# Shaping a helical minibinder against a DUF4437 protein

The surface covered by this minibinder combined strands, loops and a short helical turn, with exposed hydrophobic side chains lying near a pair of lysines. It belonged to a DUF4437 domain-containing protein from Pseudomonadota.

Target sequence: MGAMNYVSLVAGLALSLTVSGVYGADDLPSGAVRITPKELKWGPGRLPGQELAPLLGDGTKPGPYVQRVKFPANYTAQAHSHPEDRTYTVISGTWYVGYGDKLDPAKLKALPAGSFHTEPANVSHFVVTKKEGAIVQISGTGPTATKFVDPAHAPKK

Starting binder: EELDEEEEELADLFIEAAPKVKKMTLGEALDLADDEEEEDVAMYIYLIVKAGPKNREEYEKNLKILIKRFGKEKVRKMLKKILSR

Predicted structure:
């Protein structure tokens, strides 16, 4: 009398777990994301006048995040930093970014659409936009925060 | 070092323009520009003035940065546009 093959039972269980976890909402595999620009859910950004649309995760919580931030026309973000390493891709407009503890026009570099830059953890930087504003895509590992070098530049509530 | 005659004239224009720039928003400064390169000149002049240079020496240091980046003619043209307001 042969006992049932243990390998067959293990294979059956693995198949069951794979099927149950692969396709989440909208017929995508679990953890997969594909979003057109029109599907972005824009809401208030972290600074006044900005808008934010999440693509992956939530920057206010631990774990990987990807988000887009829309900076309005004629905007100045004074010197500030974030606790996590960030990467930026410029989606539209022109992103004028510099590094340092005080906004210094000599340190700004113009980054048009398609450009890439980083913000290492706790490195202070500043940003300017012109009439077109800019949209940037940001990735990092949360939780994120914003610390202005001069507290007087922090947003008012 | 010493400024040449044209650079001294540009420093005078820059200092003369500063009070008008102080009263502008960034958008108003950019509205003076006719193209993208002029927008950059206007933006840099605006940001320099808003940073608050304290004396002629600081204006001259920033002027040298402007000239290196944009050239004397573009800087002069924008300063004159500001002064003509």
């Amino acid at each position: 009398m042969g006992a049932m093959n243990y390998v067959s039972l293990v294979a059956g269980l693995a198949l069951s777990l794979t099927v149950s976890g692969v396709y989440g909402a909208d017929d995508l595999p679990s953890g997969a994301v594909r979003i057109t620009p029109k599907e972005l859910k824009w809401g208030p950004g972290r600074l006044p006048g900005q808008e934010l649309a999440p693509l992956l995760g939530d920057g206010t919580k631990p774990g990987p995040y990807v988000q887009r931030v829309k900076f309005p026309a004629n905007y100045t973000a004074q010197a500030h930093s974030h606790p996590e390493d960030r990467t930026y891709t410029v989606i539209s407009g022109t992103w004028y970014v510099g590094y340092g503890d005080k906004l210094d026009p000599a340190k700004l570099k113009a980054l048009p659409a398609g450009s890439f830059h980083t913000e290492p953890a706790n490195v202070s930087h500043f940003v300017v936009t012109k009439k077109e504003g800019a949209i940037v895509q940001i990735s990092g590992t949360g939780p994120t925060a914003t610390k202005f070098v001069d507290p007087a530049h922090a947003p008012k509530k | 070092e010493e400024l040449d005659e044209e650079e001294e004239e540009l420093a005078d224009l820059f200092i003369e323009a500063a009070p008008k720039v102080k009263k502008m928003t960034l958008g108003e400064a950019l509205d003076l520009a006719d193209d993208e390169e002029e927008e950059d000149v206007a933006m840099y002049i605006y940001l320099i003035v808003k940073a608050g240079p304290k004396n002629r020496e600081e204006y001259e240091k920033n002027l040298k940065i402007l000239i290196k980046r944009f050239g004397k003619e573009k800087v002069r043209k924008m300063l004159k546009k500001i002064l003509s307001r």

None of these binders was made or assayed, so all structures and binding effects are computed predictions. Each round mutated the best design so far, called the reference, and was compared with it.

## Helix 2 and binder position 47

Round 1 changed Gly27 to Ser and Leu47 to Ile, and predicted binding was reduced. Binder Gly27, in helix 2, had only grazed target Asn74, while Leu47, in helix 3, had rested on target Leu103, Pro105 and Val128. The variant had no reliable placement on the target. Isoleucine branches close to the backbone and may have fitted that hydrophobic patch poorly, though the serine could also have been responsible.

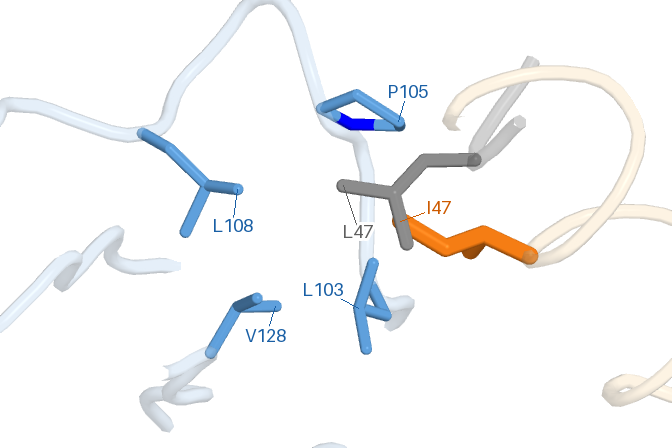
Leu47 to Ile near target Leu103, Pro105 and Val128, with the old side chain in gray, the new one in orange and target residues in blue. These views use one predicted model apiece and draw its polar contacts as dashes; the discussion ignores those that don't recur across predictions.

With Leu26 to Tyr and Asp31 to Leu in round 2, computed binding went down. In helix 2, Leu26 had lain against target Asn74, and Asp31 had formed a salt bridge with target Lys131. The new complex was too uncertain to interpret, but leucine cannot pair with a charge, and tyrosine may have been too bulky.

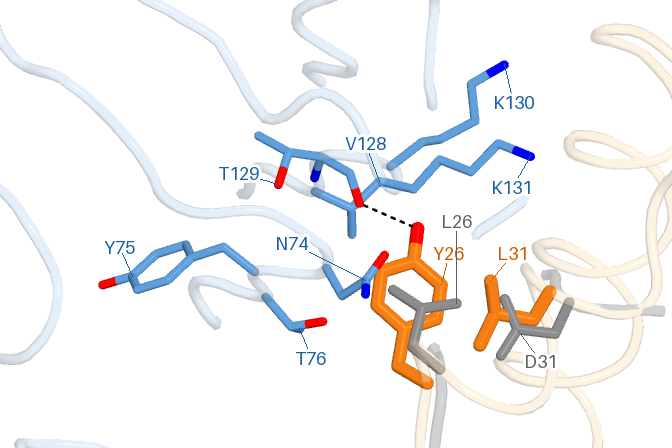
Leu26 to Tyr and Asp31 to Leu, with target Asn74, Lys130 and Lys131.

Round 3 tried Leu26 to Pro alone, which reduced predicted binding. No dependable pose emerged. Proline has less reach than leucine and constrains the backbone, so it probably gave up the contact with target Asn74 or disturbed helix 2.

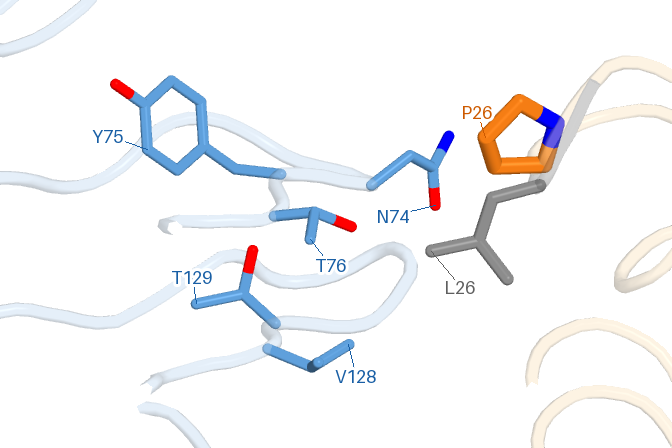
Leu26 to Pro, overlaid on the reference pose near target Asn74, Tyr75 and Thr76.

Leu47 to Arg, in round 4, lowered computed binding. The binder's position became uncertain, plausibly because target Leu103, Pro105 and Val128 offered no partner for a charge where the leucine had sat.

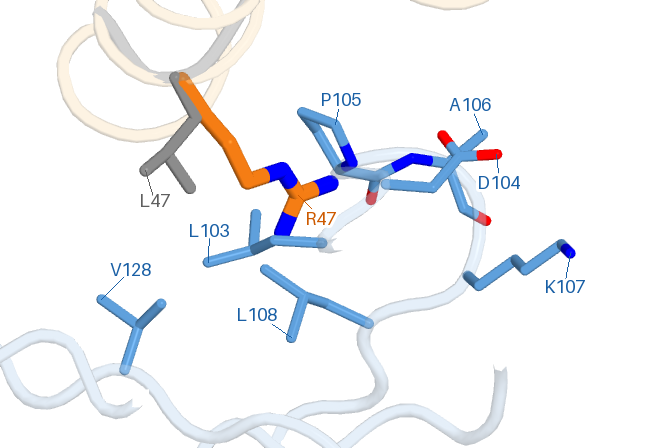
Leu47 to Arg, superimposed on the reference pose beside target Leu103, Pro105 and Val128.

## Helix 3 and the target's lysines

Round 5 changed Tyr44 to Phe and left predicted binding essentially unchanged. Either ring, projecting from helix 3, lay against target Pro105, suggesting that the hydroxyl added little. The reference kept its tyrosine.

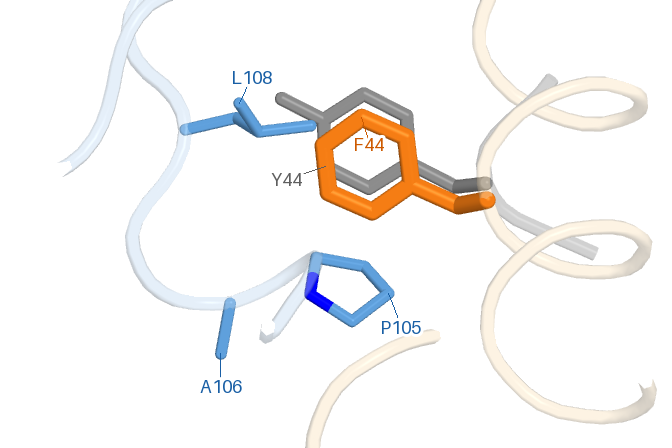
Tyr44 to Phe beside target Pro105, Ala106 and Leu108.

After Asp40 to Gly in round 6, computed binding fell. This helix 3 aspartate had made a hydrogen bond to target Tyr96 and a salt bridge to target Lys130. The variant could not be placed with confidence. Glycine can supply neither side-chain interaction, and it also tends to loosen helices.

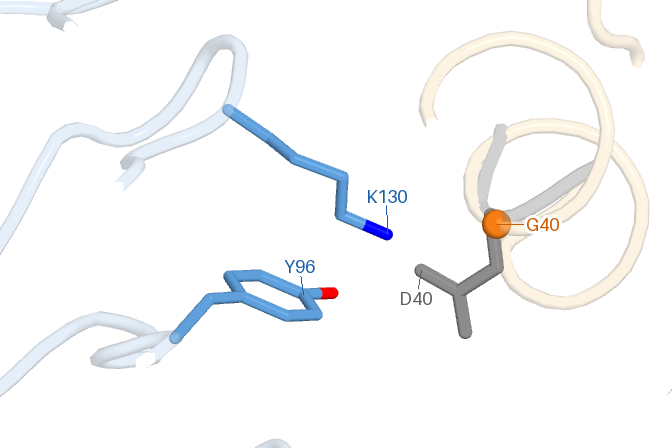
Asp40 to Gly, laid over the reference pose with target Tyr96 and Lys130.

Round 7 combined Leu30 to Glu with Glu39 to Asp, and predicted binding was reduced. Leu30, in helix 2, had leaned on target Lys130 and Lys131, with a backbone hydrogen bond to the latter. Glu39, in helix 3, had formed salt bridges with both. No trustworthy pose remained. More acid near lysines sounds attractive, but their hydrocarbon stems may have needed the leucine, or aspartate may have been too short.

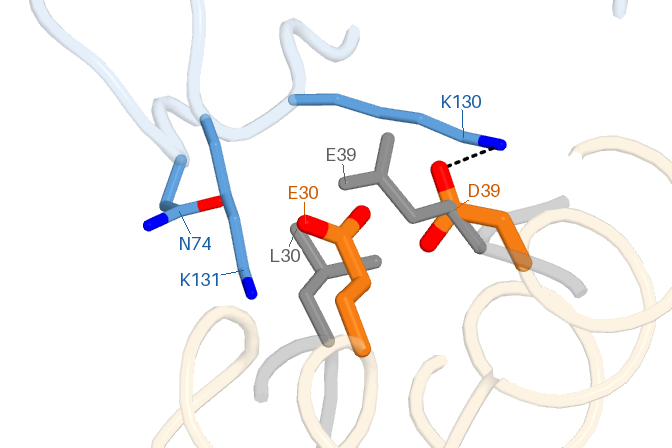
Leu30 to Glu and Glu39 to Asp near target Lys130 and Lys131.

Met43 to Val and Ile65 to Val together brought computed binding down in round 8. Met43 had reached from helix 3 to target Tyr96, Val128 and Lys130, while Ile65, in helix 4, had touched target Ala106. The variant's pose was unresolved, but both mutations shortened a hydrophobic side chain and could have left gaps.

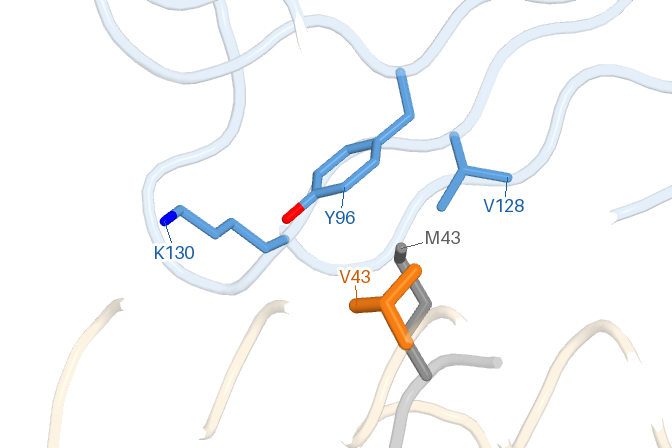
Met43 to Val, with target Tyr96, Val128 and Lys130.

## The patch around target Pro105

In round 9, Ile48 to Phe improved predicted binding by a large margin. From helix 3, the isoleucine had contacted target Pro105, whereas the phenylalanine covered Ala106 as well. Binder Asp40 also settled against target Tyr96. Aromatic faces sit well on proline rings, and the broader hydrophobic contact probably explained the gain. This design became the reference.

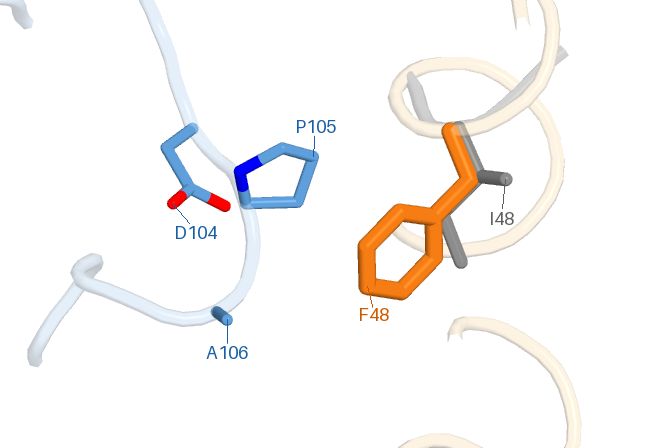
Ile48 to Phe next to target Asp104, Pro105 and Ala106.

Round 10 paired Tyr44 to Trp with Lys80 to Glu, and computed binding went down. The tryptophan extended the contact from target Pro105 to Ala106, and binder Leu47 regained its contact with target Leu103. However, binder Leu30 and Asp31 lost their hold on target Lys131. Position 80, in helix 5, made no lasting target contact in either form, so any effect of its charge reversal was presumably indirect.

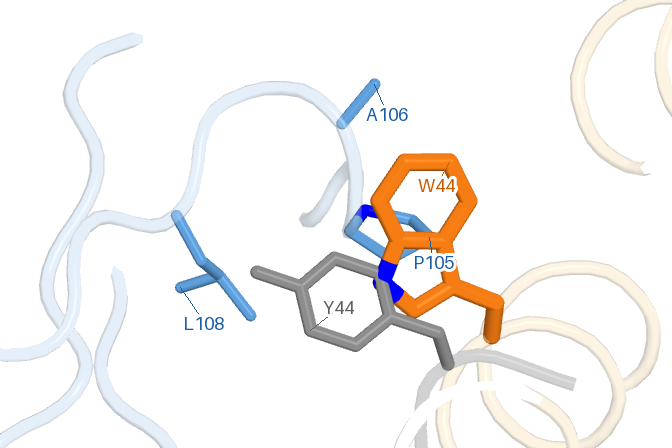
Tyr44 to Trp near target Pro105, Ala106 and Leu108.

When round 11 combined Tyr44 to Trp with Leu47 to Phe, predicted binding improved. Trp44 covered target Pro105 and Ala106 and donated a hydrogen bond to the Pro105 backbone. Phe47 spanned target Thr76, Leu103, Pro105 and Val128, and binder Met43 picked up target Leu108. The wider coverage apparently outweighed the loss of binder Leu30's contacts with target Lys131 and binder Glu36's backbone hydrogen bond to target Lys130. Both mutations entered the reference, though their shares of the gain could not be separated.

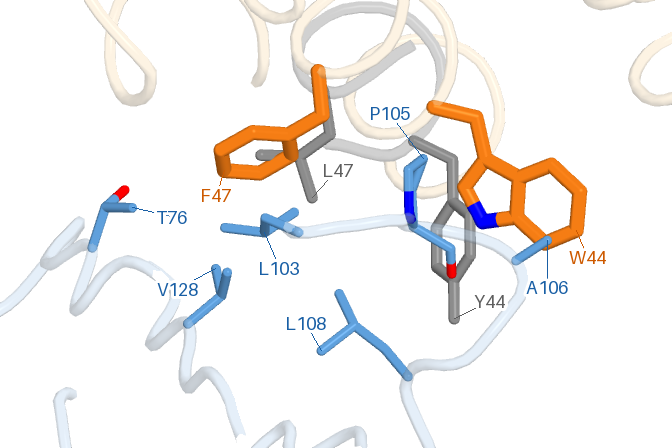
Leu47 to Phe and Tyr44 to Trp, with target Thr76, Leu103, Pro105, Ala106 and Val128.

## Helix 2 and the flanks of the site

Round 12 tried Leu30 to Ile, with predicted binding about the same. The leucine had rested on target Lys130, and the isoleucine touched Lys131 too. A similarly sized hydrophobic group seemed to serve equally well, and the reference was retained.

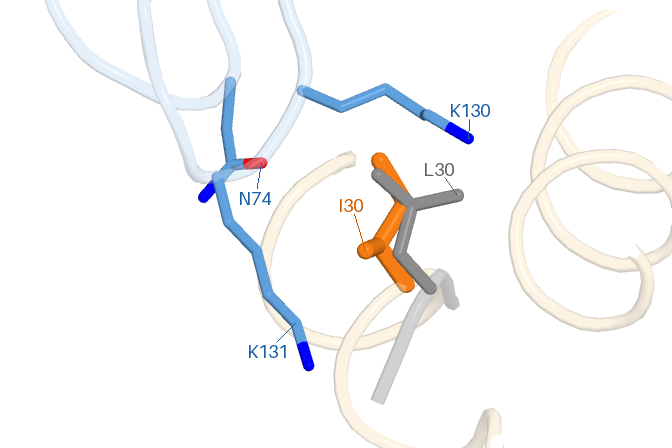
Leu30 to Ile beside target Lys130 and Lys131.

Computed binding dropped sharply with Leu26 to Asp and Glu39 to Asp in round 13. No credible pose was found. The first mutation replaced hydrophobic contact at target Asn74 with a charge, and the second shortened the acid paired with target Lys130. Either could have done the damage.

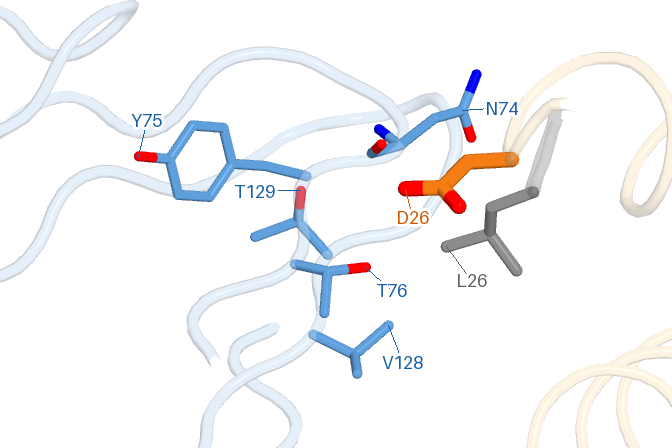
Leu26 to Asp, overlaid on the reference pose near target Asn74, Tyr75 and Thr76.

Round 14 brought Leu30 to Phe and Ile65 to Lys, and computed binding went up. Phe30 lay along target Lys130, as the leucine had. Ile65 had by then no persistent target contact, while Lys65 formed a salt bridge with target Asp104. Binder Met43 lost touch with target Lys130. The new charge pair was a plausible source of the gain, but the ring may have helped too. Both mutations were carried forward.

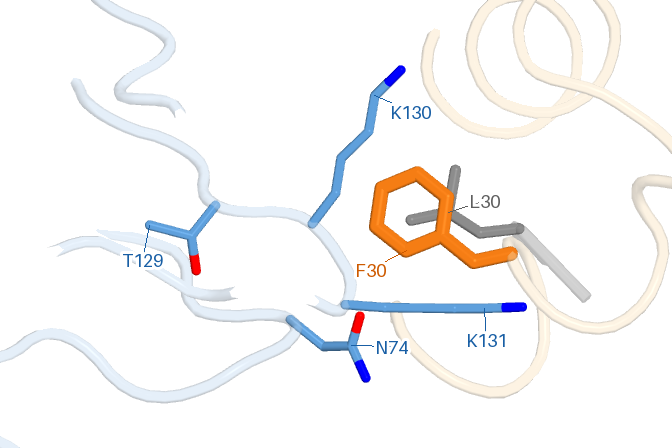
Leu30 to Phe alongside target Lys130 and Lys131.

Phe30 to Pro with Phe47 to Leu, in round 15, greatly reduced predicted binding. Pro30 made no stable target contact, and Leu47 kept target Leu103, Pro105 and Val128 but missed Thr76. Binder Asp31 and Glu39 lost their salt bridges to the target lysines, while binder Lys50, Ala51 and Gly52 found contacts at target Gln78 or Lys102. The binder seemed to have tilted away from the lysine pair, perhaps because proline distorted helix 2.

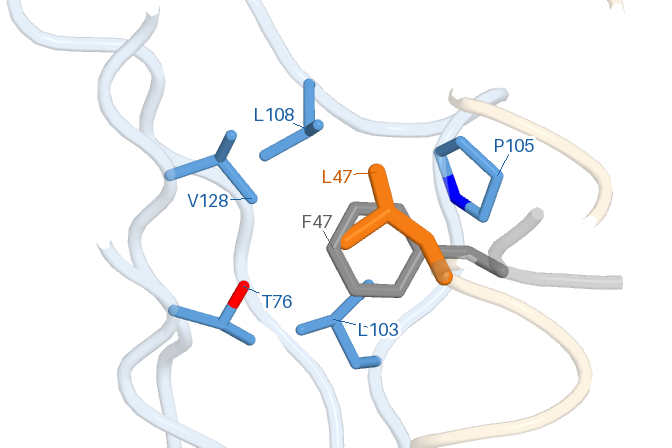
Phe47 to Leu, with target Thr76, Leu103, Pro105 and Val128.

In round 16, Leu26 to Phe and Phe30 to Lys sent computed binding steeply down. The variant had no convincing placement. A ring may have crowded target Asn74 where leucine had fitted, and Lys30 would have brought a like charge up to target Lys130.

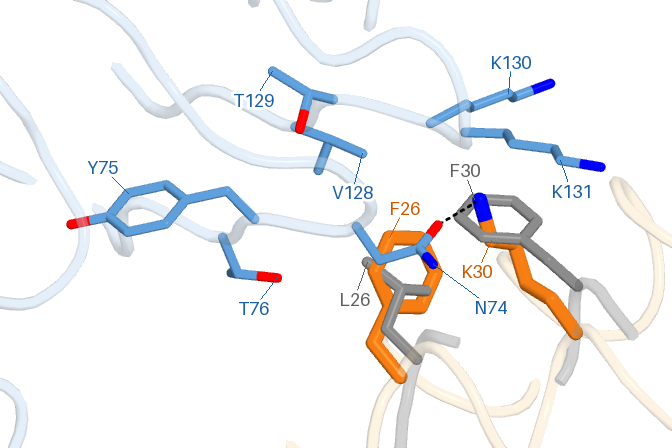
Leu26 to Phe and Phe30 to Lys near target Asn74, Lys130 and Lys131.

## The whole interface

The best design came from round 14 and carried Phe30, Trp44, Phe47, Phe48 and Lys65. Its predicted binding was greatly improved over the start, with a confidently modelled interface.

Final binder: EELDEEEEELADLFIEAAPKVKKMTLGEAFDLADDEEEEDVAMWIYFFVKAGPKNREEYEKNLKKLIKRFGKEKVRKMLKKILSR

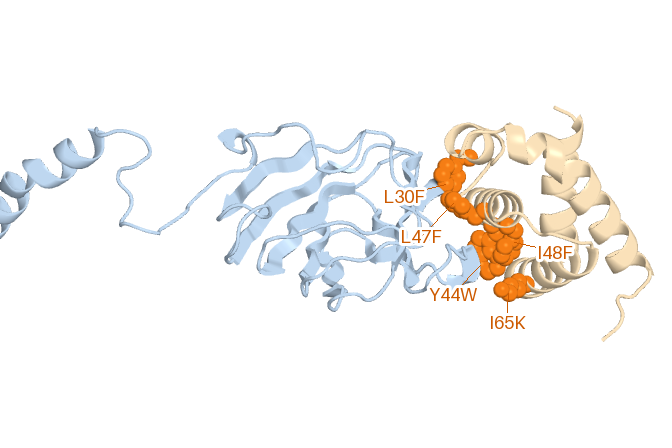
The final complex, with the target in pale blue, the binder in pale orange and the side chains that differ from the start as orange spheres.

The predictions favored aromatic side chains at binder positions 44, 47 and 48, gathered around target Pro105, with the clearest evidence for Phe48. Beside them, Met43 covered target Leu108 and Lys65 paired with target Asp104. At the target's lysines, they favored a hydrophobic residue at binder position 30, with Glu39 and Asp40 meeting Lys130 and Asp31 meeting Lys131. Binder Leu26, against target Asn74, was retained over every replacement tried.

The predictions argued against arginine at binder position 47, glycine at 40 and proline at 26. With less certainty, since these mutations came in pairs, they also disfavored a charge or proline at 30, a charge or aromatic ring at 26, removing the acid at 31, and shortening Glu39 or Met43.